A minibinder against RecQ-mediated genome instability protein 2

The target was RecQ-mediated genome instability protein 2 from Smittium culicis, or a portion of it: MSEFGYPVSIQELFETPSMPATSSQSSSWAGKTIRILALLKEYFPVDELAIASDPIQHSRGDSNNQVKSLTIKTNLIKAGILSKGGLYLIIGNVSINADDGLFLQATTVTDVCGLDPNIYWDSIKMQRSLLSTFISK

The starting binder had 80 residues: SLEEDVEEFLEEAEKISEKLSPEEKEIVEEVIKLVRKAAKKGDKKKLAIAQFLLISLLEFFLPGEDPSELYSLYFRIVRQ

A model of the two together, with the target as the first chain:
Amino acid sequence: MSEFGYPVSIQELFETPSMPATSSQSSSWAGKTIRILALLKEYFPVDELAIASDPIQHSRGDSNNQVKSLTIKTNLIKAGILSKGGLYLIIGNVSINADDGLFLQATTVTDVCGLDPNIYWDSIKMQRSLLSTFISK
Amino acid sequence: SLEEDVEEFLEEAEKISEKLSPEEKEIVEEVIKLVRKAAKKGDKKKLAIAQFLLISLLEFFLPGEDPSELYSLYFRIVRQ
């Protein structure tokens, strides 16, 4: 059964509210299906793992912003589809555990080599606006 | 021509759109109009945005559908 993933950036996945005291868990993405536009920084096919980052960095404005990398578990993705340096749309389930931390269990990968990341995010912003109106009804 | 390639893209999108609910079709039809408008004006940036928005909406509404032909047609258009 296919699920649509919420389109988010890797940076957004790691953002947490800035609170002096927290009584709630900040794992708002855990267990959700998401869709990311991912630049594959590393690929370890024997280990069935990849390391991905956003293709556009949002490091300006705040010196505390760091480039985020997301571990992708690739055991469900056929061999030969992924390669280091490639640009992919990845749909998967977000998981957090004590041993591995935050990772994405990939279920679907689409090779989007040549997609302009700025075009992608402009499209997603429009999609978010359209769907907020649709969902509110 | 650009408009001919865009219409081929839209024919594929419309075929997939047959499976949409009436409410989903309304949203998709508005985006189809944006694609046609951008193609007619020759505005390549707006065309690329509207085309990708259409693909992304169809993937959202119909996650079981194979979008491969749409991506192929998209890249044929935007790479020219």
């Amino acid at each position: 059964m296919s699920e649509f993933g919420y389109p988010v950036s890797i940076q957004e996945l790691f953002e947490t509210p800035s609170m002096p005291a927290t009584s709630s868990q900040s794992s708002s993405w855990a267990g959700k299906t998401i869709r990311i536009l991912a630049l594959l920084k590393e690929y370890f096919p024997v280990d069935e793992l990849a390391i991905a980052s956003d293709p556009i960095q949002h490091s300006r404005g705040d010196s505390n912003n760091q480039v985020k990398s997301l571990t992708i578990k690739t055991n469900l993705i056929k061999a030969g589809i992924l390669s280091k340096g490639g640009l992919y749309l990845i749909i998967g389930n977000v998981s957090i555990n004590a041993d591995d931390g935050l990772f994405l269990q990939a279920t679907t990968v689409t090779d989007v080599c040549g997609l302009d990341p700025n075009i992608y995010w402009d499209s997603i912003k429009m999609q978010r606006s359209l769907l907020s109106t649709f969902i509110s009804k | 021509s650009l408009e001919e390639d865009v219409e081929e893209f839209l024919e594929e999108a419309e075929k997939i759109s047959e499976k949409l609910s009436p409410e989903e079709k309304e949203i998709v039809e508005e985006v189809i109009k944006l694609v046609r408008k951008a193609a007619k004006k020759g505005d390549k940036k707006k065309l690329a945005i509207a085309q990708f928005l259409l693909i992304s909406l169809l993937e959202f509404f119909l996650p079981g559908e194979d979008p491969s032909e749409l991506y192929s047609l998209y890249f044929r258009i935007v790479r020219q």

The site comprised a target helix running through Ile119 to Phe134, strands bearing Arg35, Leu89 and Thr110, a loop from Val112 to Leu115, and the N-terminal segment. The binder laid its third helix against the target helix and its fourth against the strands and loop. All structures and binding effects described here were computed, and none was measured. Each trial mutated the best binder so far, called the template.

The first trial, Glu24Trp/Ile49Leu/Phe75Thr, made the modelled interaction much weaker. Binder Ile49 had rested against target Ile119, Asp122 and Ser123, and binder Phe75 had covered the target loop. A small polar threonine may have left that loop exposed, but no reliable complex was predicted.

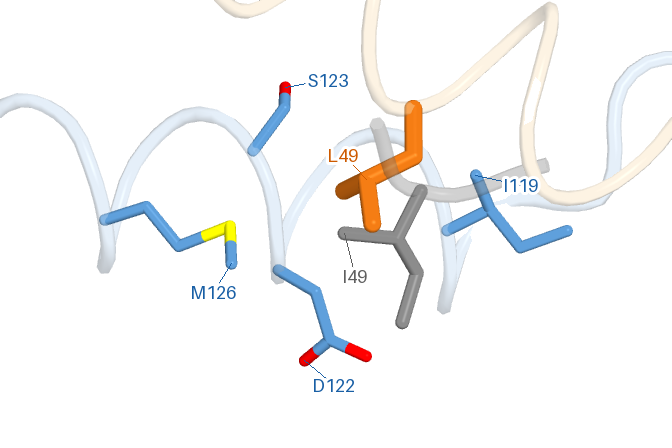
Ile49Leu is shown with the old side chain gray, the new one orange, and target Ile119, Asp122, Ser123 and Met126 blue. Only one of the repeated predictions is pictured each time, with dashes for its possible hydrogen bonds; the description keeps to bonds found in a majority of the models.

Leu53Met/Phe61Leu/Phe75Asn also weakened the modelled interaction greatly, leaving the binder's placement uncertain. Three hydrophobic contacts were altered together: binder Leu53 and Phe61 on the target helix, and binder Phe75 on the loop. Their effects could not be separated.

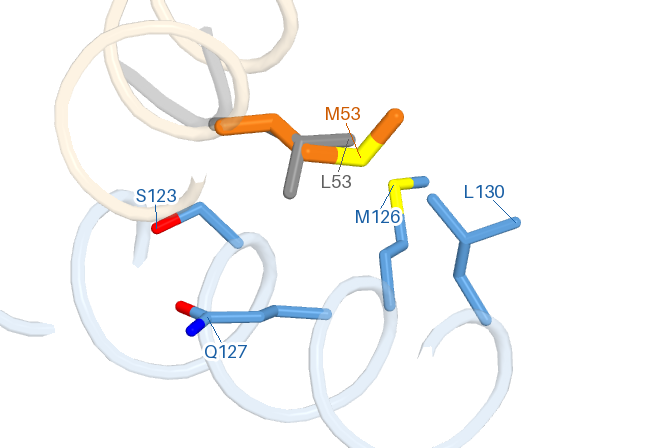
Leu53Met is shown beside target Met126, Gln127 and Leu130.

With Leu54Val/Gly64Met/Glu69Lys, the modelled interaction became stronger. None of these positions held a persistent target contact before or after. Binder Leu53 shifted from target Leu130 to Ser123, and binder Phe60 reached target Tyr6, but the contacts offered no clear explanation. This variant became the template.

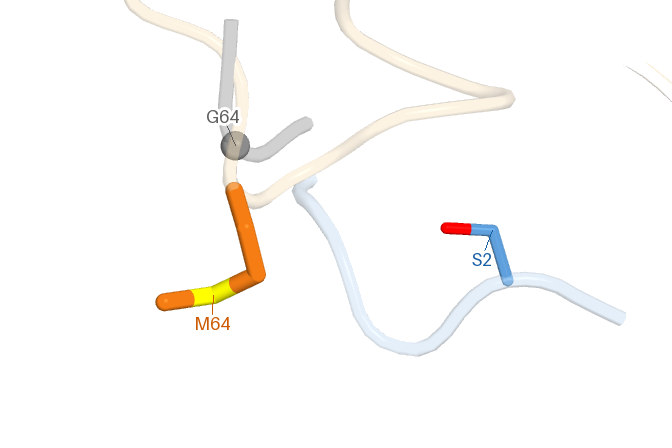
Gly64Met is shown with target Ser2.

Gln51Met/Glu59Ser/Tyr71Phe left the modelled interaction about the same and was not kept. Binder Phe71 preserved the tyrosine's contacts with target Leu89, Thr110 and Val112, while binder Ser59 gave up a salt bridge to target Arg35. Position 51 stayed off the interface. Neither the tyrosine hydroxyl nor the salt bridge appeared essential.

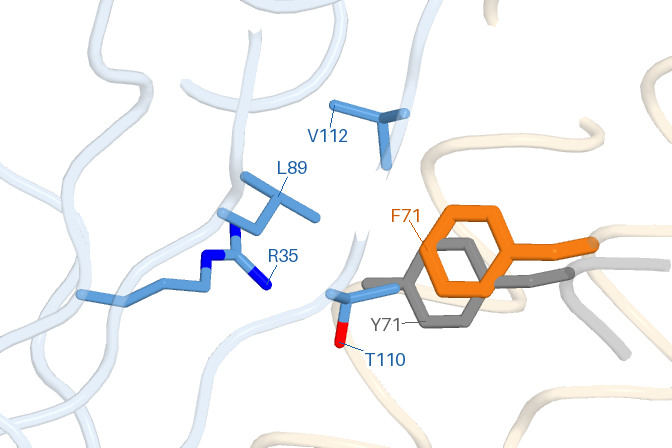
Tyr71Phe is shown beside target Leu89, Thr110 and Val112.

Phe52Tyr/Leu53Tyr/Pro63Lys produced a far weaker modelled interaction, with no dependable structure. Binder Phe52 had sat among target Leu89, Leu115, Tyr120 and Ser123, with its neighbor Leu53 against the target helix. Two tyrosines may have brought too much bulk and polarity there.

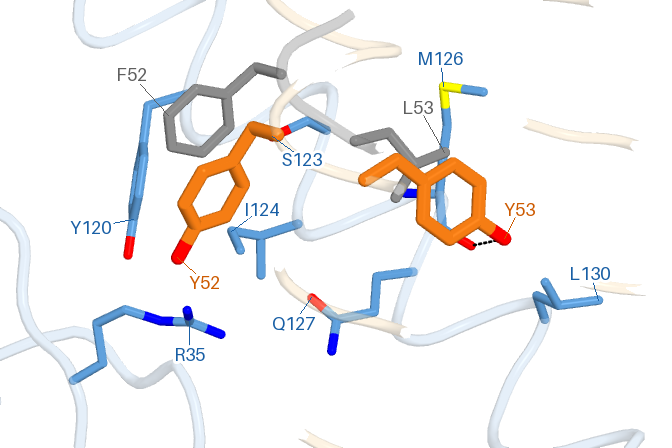
Phe52Tyr/Leu53Tyr is shown with target Tyr120, Ser123, Met126 and Gln127.

After Glu23Leu/Ile49Leu/Phe61Leu, the modelled interaction was weaker. Binder Leu23 still met target Phe134. Binder Leu49 added target Met126 but lacked the backbone hydrogen bond to Ser123, and binder Leu61 left target Leu131, only grazing Ile135. The losses may have outweighed the added packing.

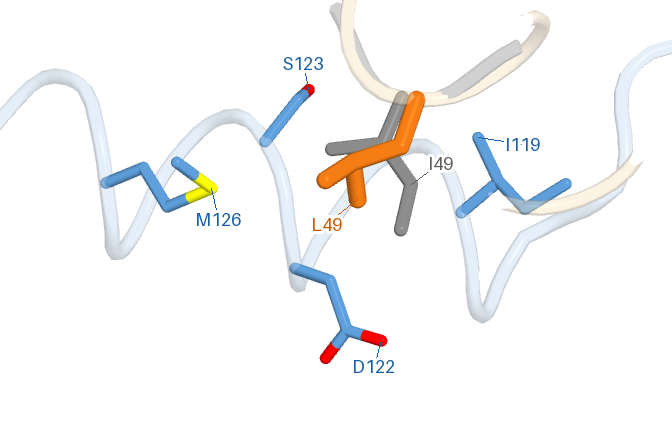
Ile49Leu is shown beside target Ile119, Asp122, Ser123 and Met126.

Ile49Asn/Leu53Ile/Ser56Ala weakened the modelled interaction sharply, and the binder could not be placed reliably. Alanine lacks the hydroxyl through which binder Ser56 had hydrogen-bonded to target Arg35 and Gln127, and asparagine put an amide where isoleucine had met target Ile119. Either could have mattered, as could the altered branching at binder position 53.

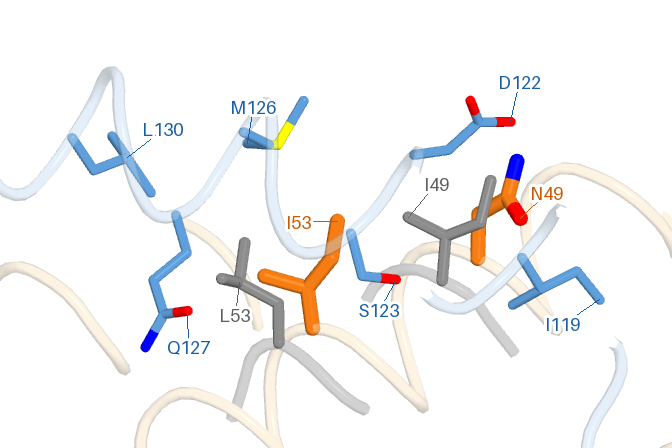
Ile49Asn/Leu53Ile is shown with target Ile119, Ser123, Met126 and Gln127.

Phe52Met/Glu59Ser/Lys69Pro made little difference to the modelled interaction, so the template stayed. Binder Met52 lost target Leu89 but retained Leu115, Tyr120 and Ser123, suggesting that a flexible hydrophobic chain could stand in for the ring. Binder Ser59 touched target Arg35 without a salt bridge, and Pro69 in the binder made no lasting target contact.

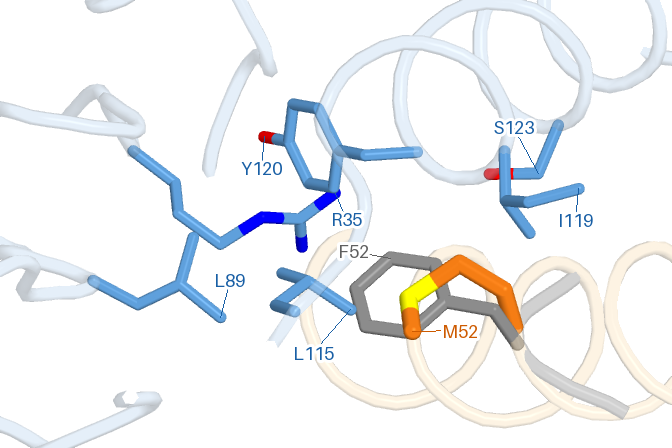
Phe52Met is shown among target Leu89, Leu115, Tyr120 and Ser123.

A much weaker modelled interaction followed Ile27Thr/Glu59Lys/Phe75Tyr. With no trustworthy complex, the causes could only be inferred. Lysine may have repelled target Arg35, threonine offered less nonpolar surface to target Phe134, and tyrosine added a hydroxyl to the ring that had met target Val112 and Leu115.

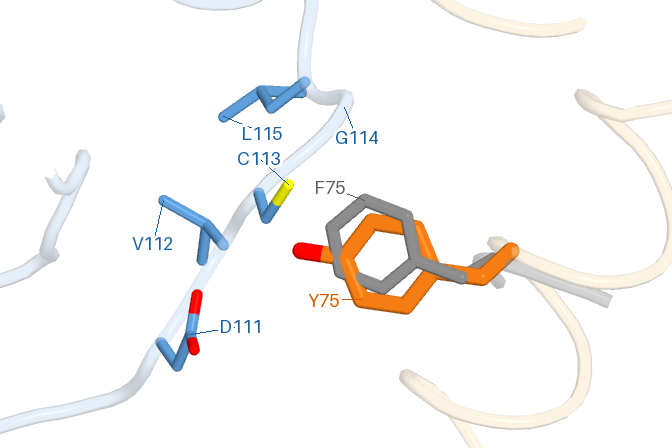
Phe75Tyr is shown beside target Val112, Gly114 and Leu115.

Phe60Leu/Pro63Gly/Tyr71Trp left the modelled interaction far weaker. Binder Trp71 kept target Leu89 but lost Thr110 and Val112, perhaps because the larger ring fitted poorly. Binder Leu60 retained target Leu131 and exchanged Ser2 and Tyr6 for Phe4, which binder Gly63 now scarcely reached.

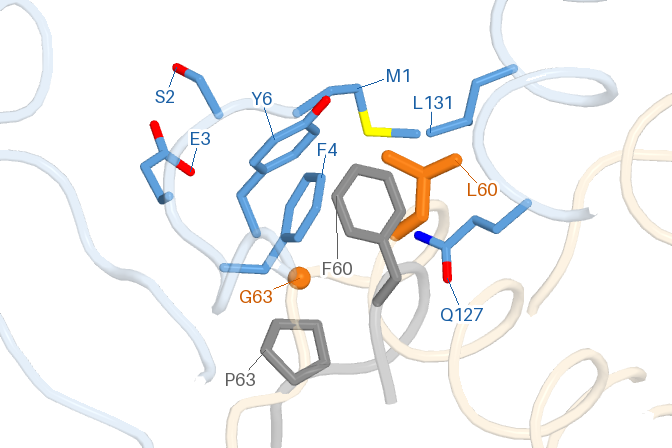
Phe60Leu/Pro63Gly is shown with target Ser2, Phe4, Tyr6 and Leu131.

With Phe52Trp/Leu57Ile/Phe75Leu, the modelled interaction got weaker. Although binder Ile57 gained target Leu131, binder Trp52 lost target Leu89, and binder Leu75 met target Gly114 in place of Val112 and Leu115. Poorer hydrophobic coverage of the loop was a plausible cause.

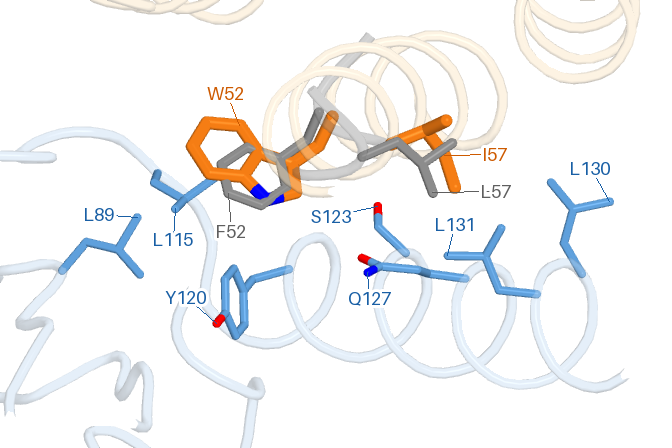
Phe52Trp/Leu57Ile is shown with target Leu115, Tyr120, Gln127 and Leu131.

Pro22Gly/Phe52Met/Tyr71Leu held the modelled interaction roughly level and was not carried forward. Binder position 22 lay outside the interface, Met52 again kept three of the ring's four partners, and Leu71 only brushed target Thr110. Both aromatic rings therefore seemed replaceable.

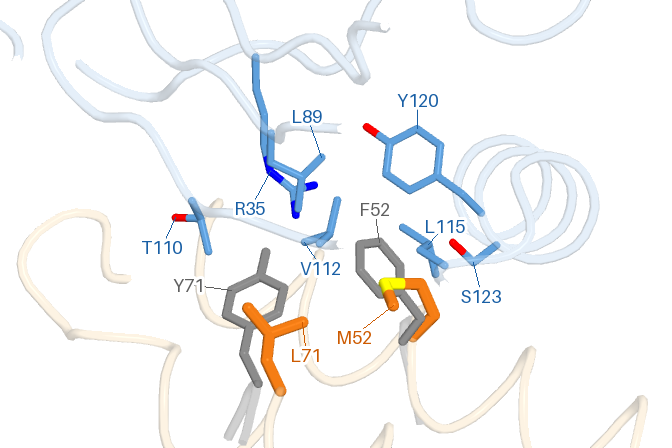
Phe52Met/Tyr71Leu is shown with target Leu89, Thr110, Leu115 and Tyr120.

Phe52Met/Phe60Ser/Tyr71Leu strengthened the modelled interaction and became the template. Binder Phe60 had lain against target Ser2, Tyr6 and Leu131. The serine instead touched target Phe4 and hydrogen-bonded to target Arg35, Gln127 and the Gly5 backbone, with a further bond between the two backbones. Binder Met52 packed as in the preceding trial, and binder Leu71 met target Thr110 and Val112. Since those two mutations had been neutral alongside Pro22Gly, Phe60Ser was the likeliest source of the gain. Its small side chain probably let the backbones approach while its hydroxyl engaged nearby polar groups.

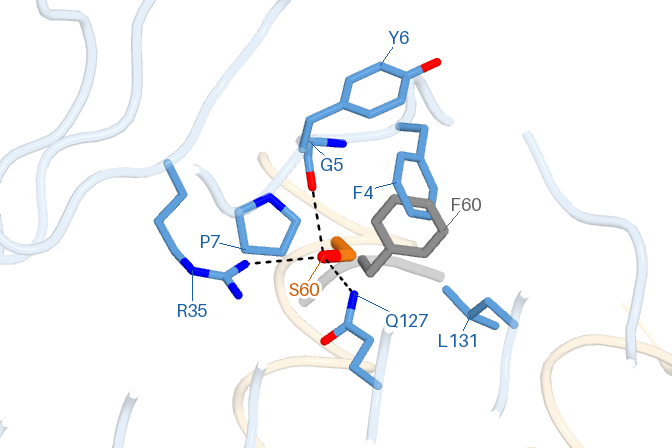
Phe60Ser is shown among target Phe4, Gly5, Arg35 and Gln127.

Ser60Lys/Pro67Gly/Phe75Val made the modelled interaction much weaker and yielded no credible arrangement of the pair. A long, positive lysine would be expected to disrupt the hydrogen bonds around target Arg35. The other mutations shrank side chains that had touched target Thr110 and the loop.

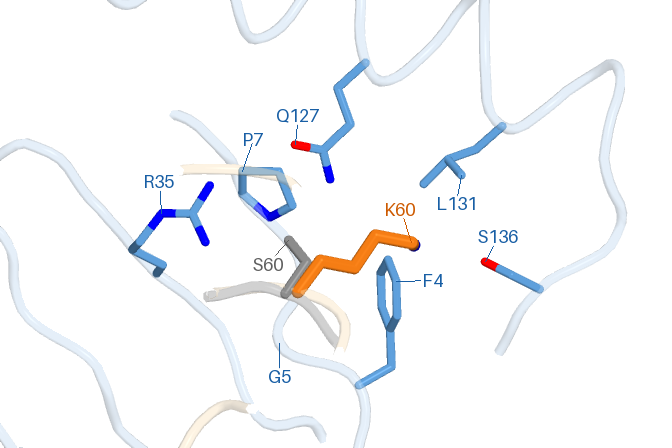
Ser60Lys, laid onto the template's pose, is shown with target Gly5, Arg35 and Gln127.

Under Met52Trp/Pro63Arg/Tyr74Met, the modelled interaction weakened greatly. Binder Trp52 gained target Leu89 and Val112 but lost Ser123, binder Met74 lost target Leu115, and binder Arg63 met target Phe4 instead of Glu3. Binder Ser60 also lost both bonds to target Gly5, suggesting that mutations elsewhere could disturb this polar site.

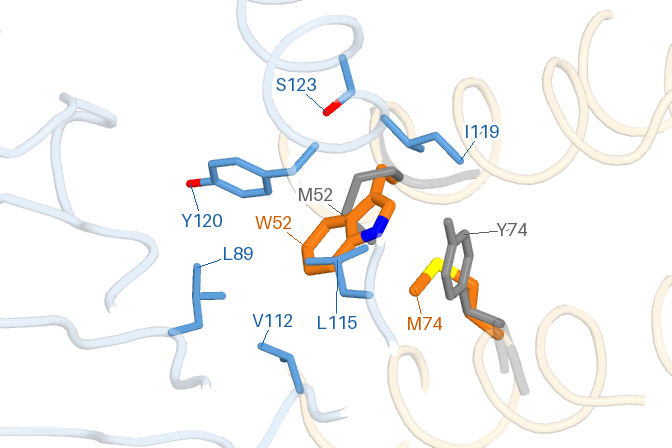
Met52Trp/Tyr74Met is shown with target Leu89, Val112, Leu115 and Tyr120.

Ser60Leu/Ser68Asp/Tyr74Trp likewise gave a far weaker modelled interaction, and the binding geometry was unresolved. Leucine could not supply the serine's side-chain hydrogen bonds. A new charge near target Thr110 and a larger ring beside target Leu115 may also have contributed.

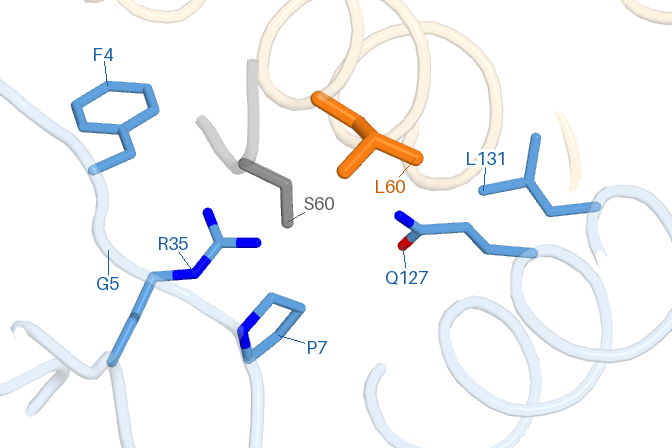
Ser60Leu is shown beside target Phe4, Gly5, Arg35 and Gln127.

Phe61Tyr/Pro67Phe/Phe75Leu weakened the modelled interaction severely. Binder Tyr61 only skimmed target Phe4 and Leu131, binder Phe67 lost target Thr110, and binder Leu75 kept only Val112 of the target loop. A restored salt bridge between binder Glu59 and target Arg35 apparently could not offset the thinner packing.

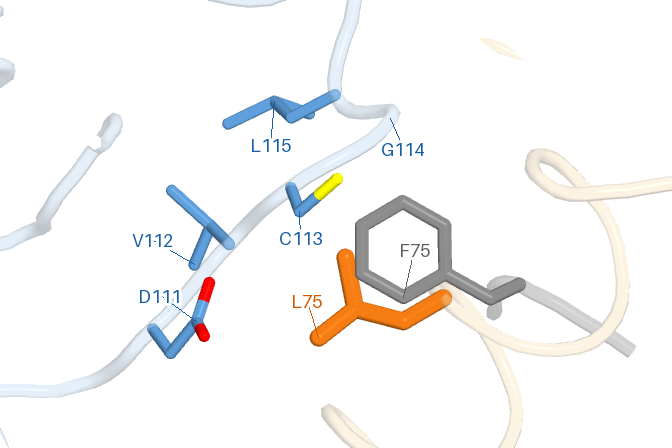
Phe75Leu is shown beside target Val112, Gly114 and Leu115.

The best design combined Leu54Val/Gly64Met/Glu69Lys with Phe52Met/Phe60Ser/Tyr71Leu and had a stronger modelled interaction than the start: SLEEDVEEFLEEAEKISEKLSPEEKEIVEEVIKLVRKAAKKGDKKKLAIAQMLVISLLESFLPMEDPSKLLSLYFRIVRQ

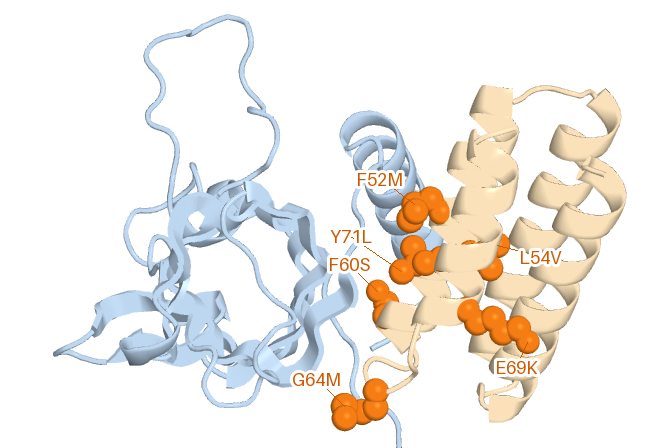
The final complex is shown with the target pale blue, the binder pale orange and the mutated side chains as orange spheres.

For this target, the predictions favored a small polar cluster flanked by hydrophobic packing. Serines at binder positions 56 and 60 hydrogen-bonded to target Arg35 and Gln127, with the latter serine also holding the target backbone at Gly5. Binder Ile27, Ile49, Leu53, Leu57 and Phe61 covered the target helix, while binder Tyr74 and Phe75 covered the loop. Methionine or phenylalanine served at binder position 52, leucine, phenylalanine or tyrosine served at 71, and the salt bridge from 59 was dispensable.

The predictions disfavored variants with tryptophan at binder positions 52, 71 or 74, leucine or lysine at 60, or lysine at 59. They also disfavored every replacement tried for binder Ile49, Leu53, Phe61 and Phe75. Because mutations always came in threes, these cautions apply more firmly to the combinations than to any single side chain.